Minibinder mutations against CbpM

The target is the chaperone modulator CbpM from Gammaproteobacteria.

Target sequence: MADEFEVTFTVTEFCRYVGISHDELQEIVGLGVVEPKKTQTTEWCFDHEALCVVRRATQLHRELDLDWSGIAVALTLMGNIEQLRDENQRLRRQLRRFLTDRPAS

Starting binder sequence: SLPAHIKLLRMRSRKEIVKYARKYVKYKYPEITDEDEIDRRVSRHAEALMDARKILRFRYGLPDDDDDD

Folding the sequences together gives this model.
Amino acid sequence: MADEFEVTFTVTEFCRYVGISHDELQEIVGLGVVEPKKTQTTEWCFDHEALCVVRRATQLHRELDLDWSGIAVALTLMGNIEQLRDENQRLRRQLRRFLTDRPAS
Amino acid sequence: SLPAHIKLLRMRSRKEIVKYARKYVKYKYPEITDEDEIDRRVSRHAEALMDARKILRFRYGLPDDDDDD
């Protein structure tokens, strides 16, 4: 299932690779840009899905010269659009299946 | 049966990572049928998996990875 890709990274590994400070990561998490996993109560960890999100965030940060608050708003809106698009496609697929699987009645 | 970090480290090429990312996207989001949207998601996840592999190589003290010899 999903645990087939269950690889997680510490805060230090994540920050080092992405090139942000621990304070910036705290800000990004506090703004809701990325949500860490807590397998123990004392430390955050991140998976490859978090890498996807932060790659987009750091790209926007560099390319558009947006502060983290602006990036958080942009990513939230982009996520809302993706969610609505996915739901729309799901409903259209159900309708198409209904129409194509529908007996000639 | 292999741990996920070992599977990822064994992937030697971008093509292998892209294939795996496509399986993941289709498994995770079975409702998406638009091929252009699937391709966009696959590209993002493949890039993230390549980054994850680089982090794992650093964690285990492995040399910098050339995708191909």
């Amino acid at each position: 299932m999903a645990d087939e890709f269950e690889v997680t990274f510490t805060v230090t590994e994540f920050c080092r690779y992405v090139g942000i400070s621990h304070d910036e990561l705290q800000e990004i998490v506090g703004l809701g840009v990325v949500e860490p996993k807590k397998t123990q109560t004392t430390e955050w960890c991140f998976d490859h899905e978090a890498l996807c999100v932060v790659r987009r965030a750091t790209q926007l940060h560099r390319e558009l010269d947006l502060d983290w608050s602006g990036i958080a708003v942009a990513l939230t809106l982009m996520g809302n659009i993706e969610q609505l698009r996915d739901e729309n496609q799901r409903l259209r697929r159900q309708l198409r299946r209904f129409l194509t699987d529908r007996p000639a009645s | 049966s292999l741990p996920a970090h070992i599977k990822l480290l064994r992937m030697r090429s971008r093509k292998e990572i892209v294939k795996y990312a496509r399986k993941y996207v289709k498994y995770k989001y079975p409702e998406i049928t638009d091929e252009d949207e699937i391709d966009r998601r696959v590209s993002r996840h493949a890039e993230a998996l390549m980054d994850a592999r680089k982090i794992l190589r650093f964690r285990y003290g492995l040399p910098d990875d050339d995708d191909d010899d």

All structures and binding effects described here are computed, not measured.

The I55L mutant, set against the parent sequence, is predicted to be a weaker binder. Ile55, in the binder's third helix, rests against the target's Phe9, Glu13, Tyr17 and Leu51, whereas the mutant cannot be placed reliably on the target. Leucine is just as large but branches farther from the backbone, so this site probably selects for shape as well as hydrophobicity.

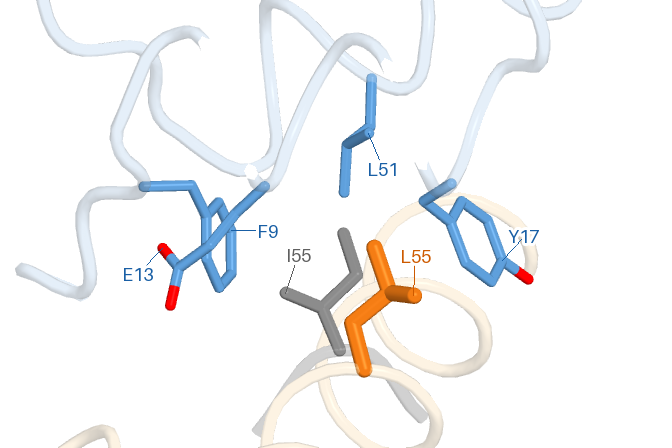
I55L laid onto the parent's pose near target Phe9, Glu13, Tyr17 and Leu51, with the old side chain gray, the new one orange and target residues blue. These views use one predicted model apiece and draw its polar contacts as dashes; only those that persist from model to model count as bonds in the text.

Introduced into this binder, Y27T is a neutral change for predicted binding. Tyr27, in the second helix, lies against the target's Met1, and the shorter threonine finds no lasting partner. A contact with a chain end, which is often mobile, may be worth little.

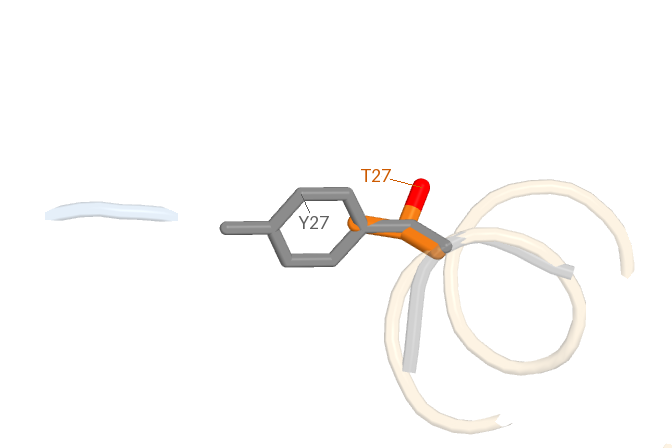
Y27T with the parent laid onto the new pose, and no target residue near enough to draw.

The short version for K54E: likely no change in binding. Lysine and glutamate at this third-helix position both lean on the target's Tyr17, suggesting that the contact depends on their aliphatic stems more than their charge. A salt bridge from binder Arg41 to target Asp86 disappears without evident cost.

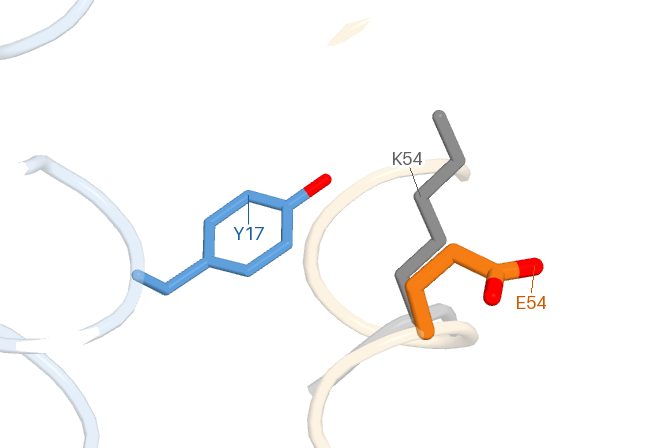
K54E beside target Tyr17.

With A48G included, the binder is expected to outbind the parent sequence. Ala48, in the third helix, presses on the target's Leu51 and Cys52, while glycine only grazes these and His48. Binder Asp51 also stops packing against target Arg55. Glycine usually destabilizes a helix, but here removing the methyl group may relieve crowding against the target. A48G is carried forward into the parent sequence.

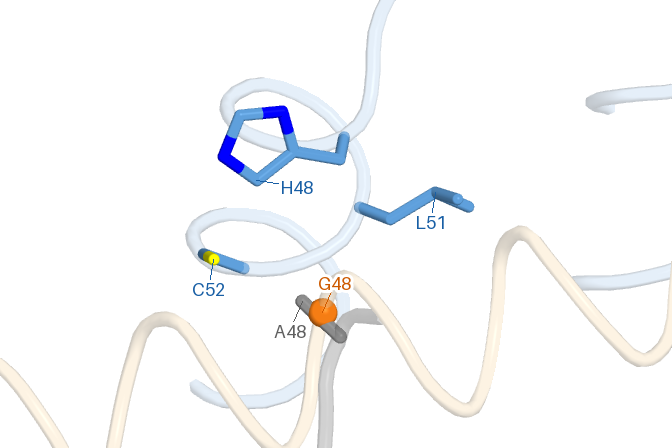
A48G beside target His48, Leu51 and Cys52.

The L49T mutant is predicted to bind the target worse than the parent. In the parent, binder Leu49 meets the target's Phe5 and His48, but threonine merely brushes His48. Among other shifts, the hydrogen bond from binder Tyr24 to target Glu49 is lost. Threonine is probably too short to span the gap between these rings.

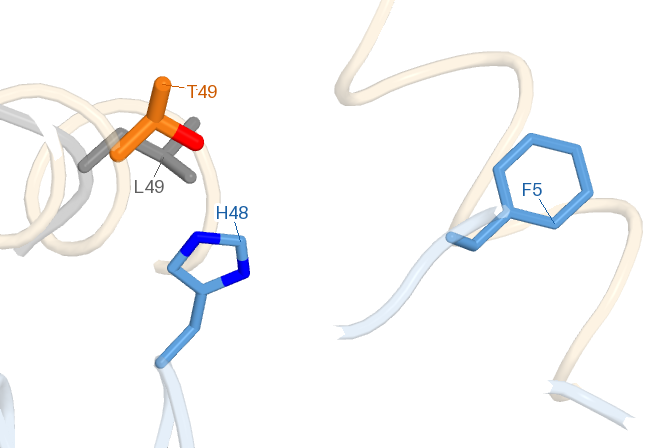
L49T beside target Phe5 and His48.

Compared with the parent sequence, the Y24H mutant is a weaker binder in the prediction. Tyr24, in the second helix, nestles against the target's Phe5, His48 and Glu49 and hydrogen-bonds to that glutamate. With histidine, no dependable complex emerges. The smaller, more polar ring presumably cannot supply both the packing surface and the reach of tyrosine's hydroxyl.

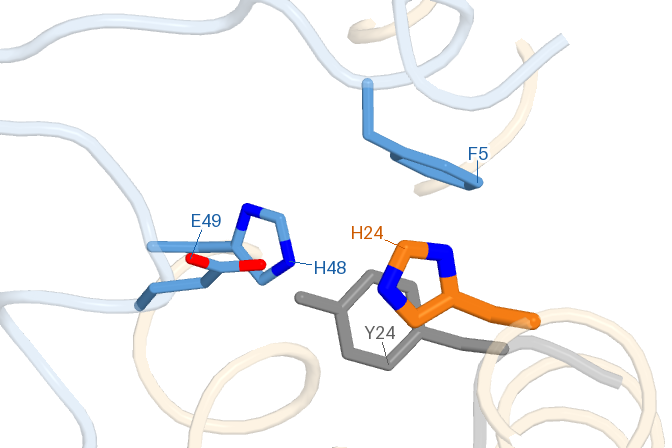
Y24H beside target Phe5, His48 and Glu49.

Introducing L56V is a large setback for predicted binding. Leu56, in the third helix, covers the target's hydrophobic Val7 and Phe9, and the valine mutant has no well-defined binding mode. Valine is shorter and less suited to helices, so it may leave this patch poorly filled or disturb the helix facing it.

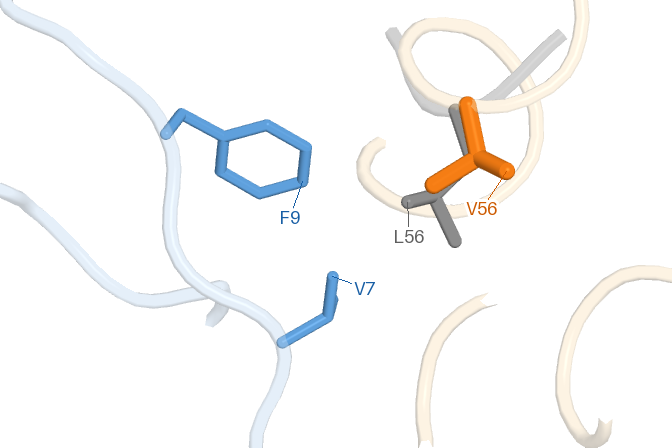
L56V beside target Val7 and Phe9.

For Y20N, the likely result is worse binding. Tyr20, in the second helix, hydrogen-bonds to the target's Glu4 and lies against Phe5, and asparagine retains only the Phe5 contact. Elsewhere, binder Leu8 reaches target Phe5 and binder His45 packs against target His48, while binder His5 leaves target Val7. A small polar amide is probably a poor partner for the phenyl ring.

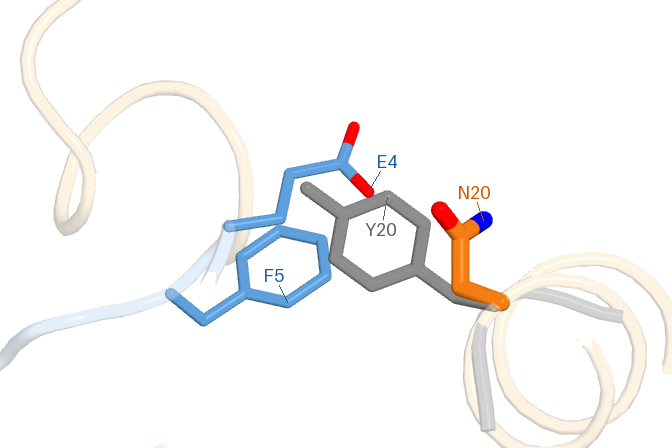
Y20N beside target Glu4 and Phe5.

As long as G48L is included, the binder is expected to fall far short of the parent sequence. Binder Gly48 sits just within reach of the target's His48, Leu51 and Cys52, and with leucine there the model finds no convincing arrangement. Together with A48G, this suggests that the surfaces approach too closely to admit a bulky side chain.

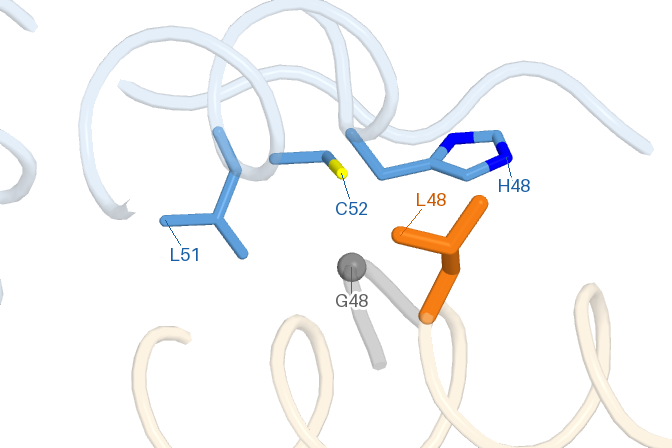
G48L beside target His48, Leu51 and Cys52.

The E47K mutant is predicted to bind about as well as the parent. Either residue at this third-helix position makes only glancing contact with the target's Arg55. Lysine might be expected to repel arginine, but the interaction seems too peripheral for the charge reversal to matter.

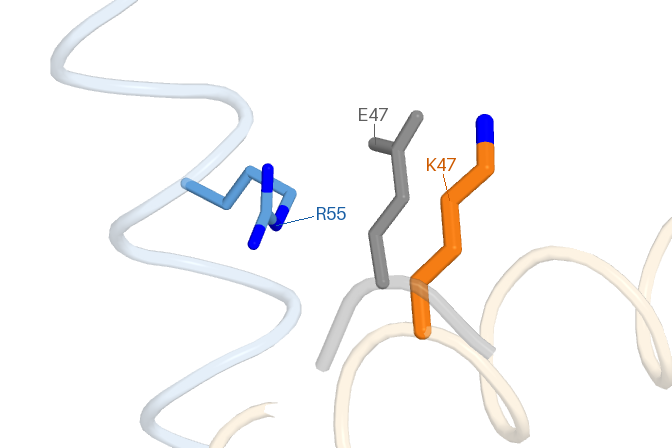
E47K beside target Arg55.

The K7F mutant, set against the parent sequence, is computed to be a much weaker binder. Lys7, in the first helix, forms a salt bridge with the target's Glu4, while the phenylalanine mutant yields no trustworthy complex. An uncharged ring cannot replace that ion pair, and its bulk may add to the damage.

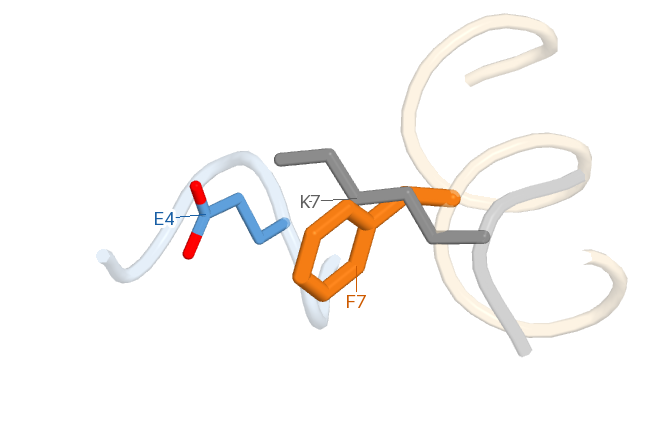
K7F beside target Glu4.

Introduced into this binder, Y20L is neutral for predicted binding. Like asparagine, leucine gives up the hydrogen bond to the target's Glu4 and stays against Phe5. Binder Ala4 also loses its Phe5 contact. Since leucine is tolerated and asparagine is not, hydrophobic cover for Phe5 appears to matter more here than the hydrogen bond.

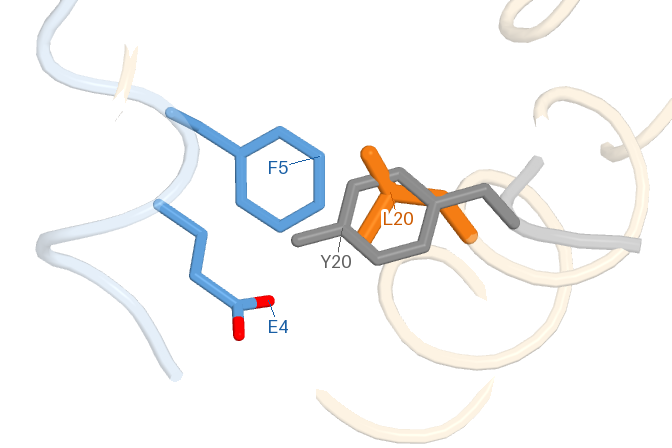
Y20L beside target Glu4 and Phe5.

In short, L49Y likely gives far better binding. Leucine here contacts the target's Phe5 and His48, whereas tyrosine keeps the His48 packing and hydrogen-bonds to the backbone of Phe5. Binder Leu8 replaces His5 against target Val7, and binder Arg40 and Arg44 no longer sit near the like-charged target Arg85 and Arg56, respectively. Tyrosine probably succeeds by spanning the gap that threonine could not and anchoring its polar tip. L49Y joins A48G in the parent sequence.

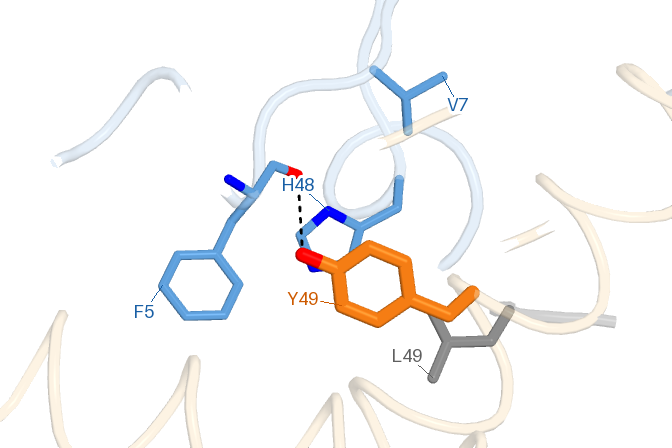
L49Y beside target Phe5, Val7 and His48.

With H45N included, the binder is predicted to outbind this new parent. His45, in the third helix, hydrogen-bonds to the target's His48 and rests on Glu49. Asparagine keeps the bond and shifts its packing to His48. Tyr29, in a binder loop, gains a hydrogen bond to target Glu49, although binder Lys54 comes near the like-charged target Arg55. The compact amide may leave Glu49 more accessible. H45N is also carried forward.

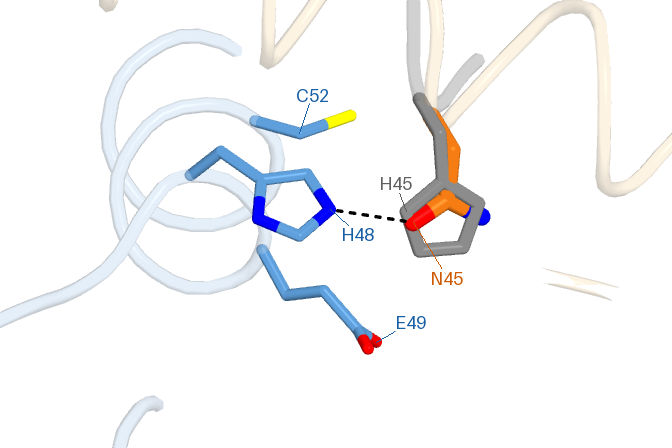
H45N beside target His48, Glu49 and Cys52.

The F58I mutant binds about the same as the parent, according to the prediction. Phe58, in the third helix, lies against the target's Arg16, while isoleucine loses that contact and only skims Tyr17. Aromatic rings can pair well with arginine, but this pairing seems dispensable.

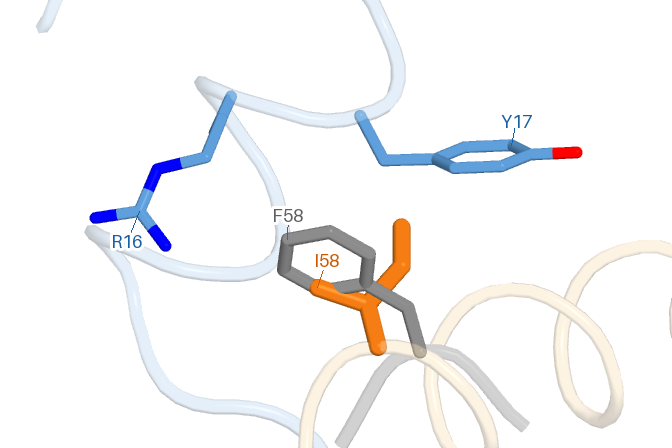
F58I beside target Arg16 and Tyr17.

Set against the parent sequence, the Y60L mutant is predicted to be an equivalent binder. Neither residue at this third-helix position keeps in touch with the target, which probably explains the indifference. Binder Lys54 moves away from target Arg55 without apparent benefit.

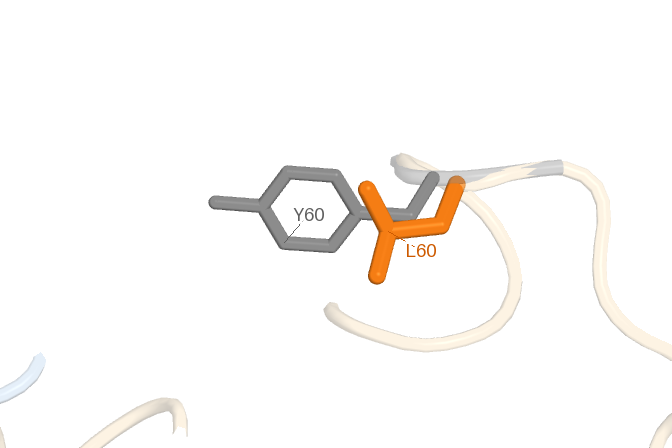
Y60L, with no target residue near enough to draw.

The best design overall combines H45N, A48G and L49Y. It has a confidently modelled interface and is predicted to bind far better than the starting binder.

Final binder sequence: SLPAHIKLLRMRSRKEIVKYARKYVKYKYPEITDEDEIDRRVSRNAEGYMDARKILRFRYGLPDDDDDD

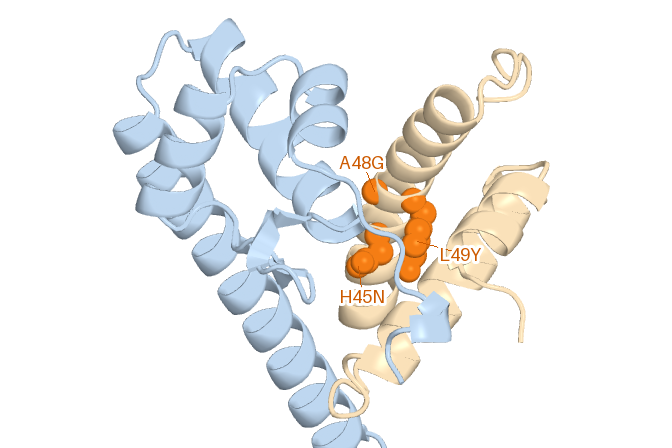
The final complex, with the target pale blue, the binder pale orange and the side chains that differ from the start as orange spheres.

The predictions favor a binder that closely covers the target's Phe5, Val7, Phe9 and His48. On the binder's third helix, that means Ile55 and Leu56 against the patch around target Phe9, glycine at position 48 where space seems tight, tyrosine at 49 to reach the target backbone, and a compact hydrogen-bonding asparagine at 45. The other helices contribute Tyr24 against target Phe5, His48 and Glu49, tyrosine or leucine at position 20 over Phe5, and a positive Lys7 opposite target Glu4. Binder Asp51 and Arg59 form salt bridges with target Arg55 and Glu13, but their importance is untested.

The predictions disfavor bulk at binder position 48, small polar residues at 20 and 49, histidine at 24, phenylalanine at 7, and even the conservative swaps I55L and L56V. Positions 27, 47, 54, 58 and 60 each tolerate the one substitution tried and look like the safest places to vary.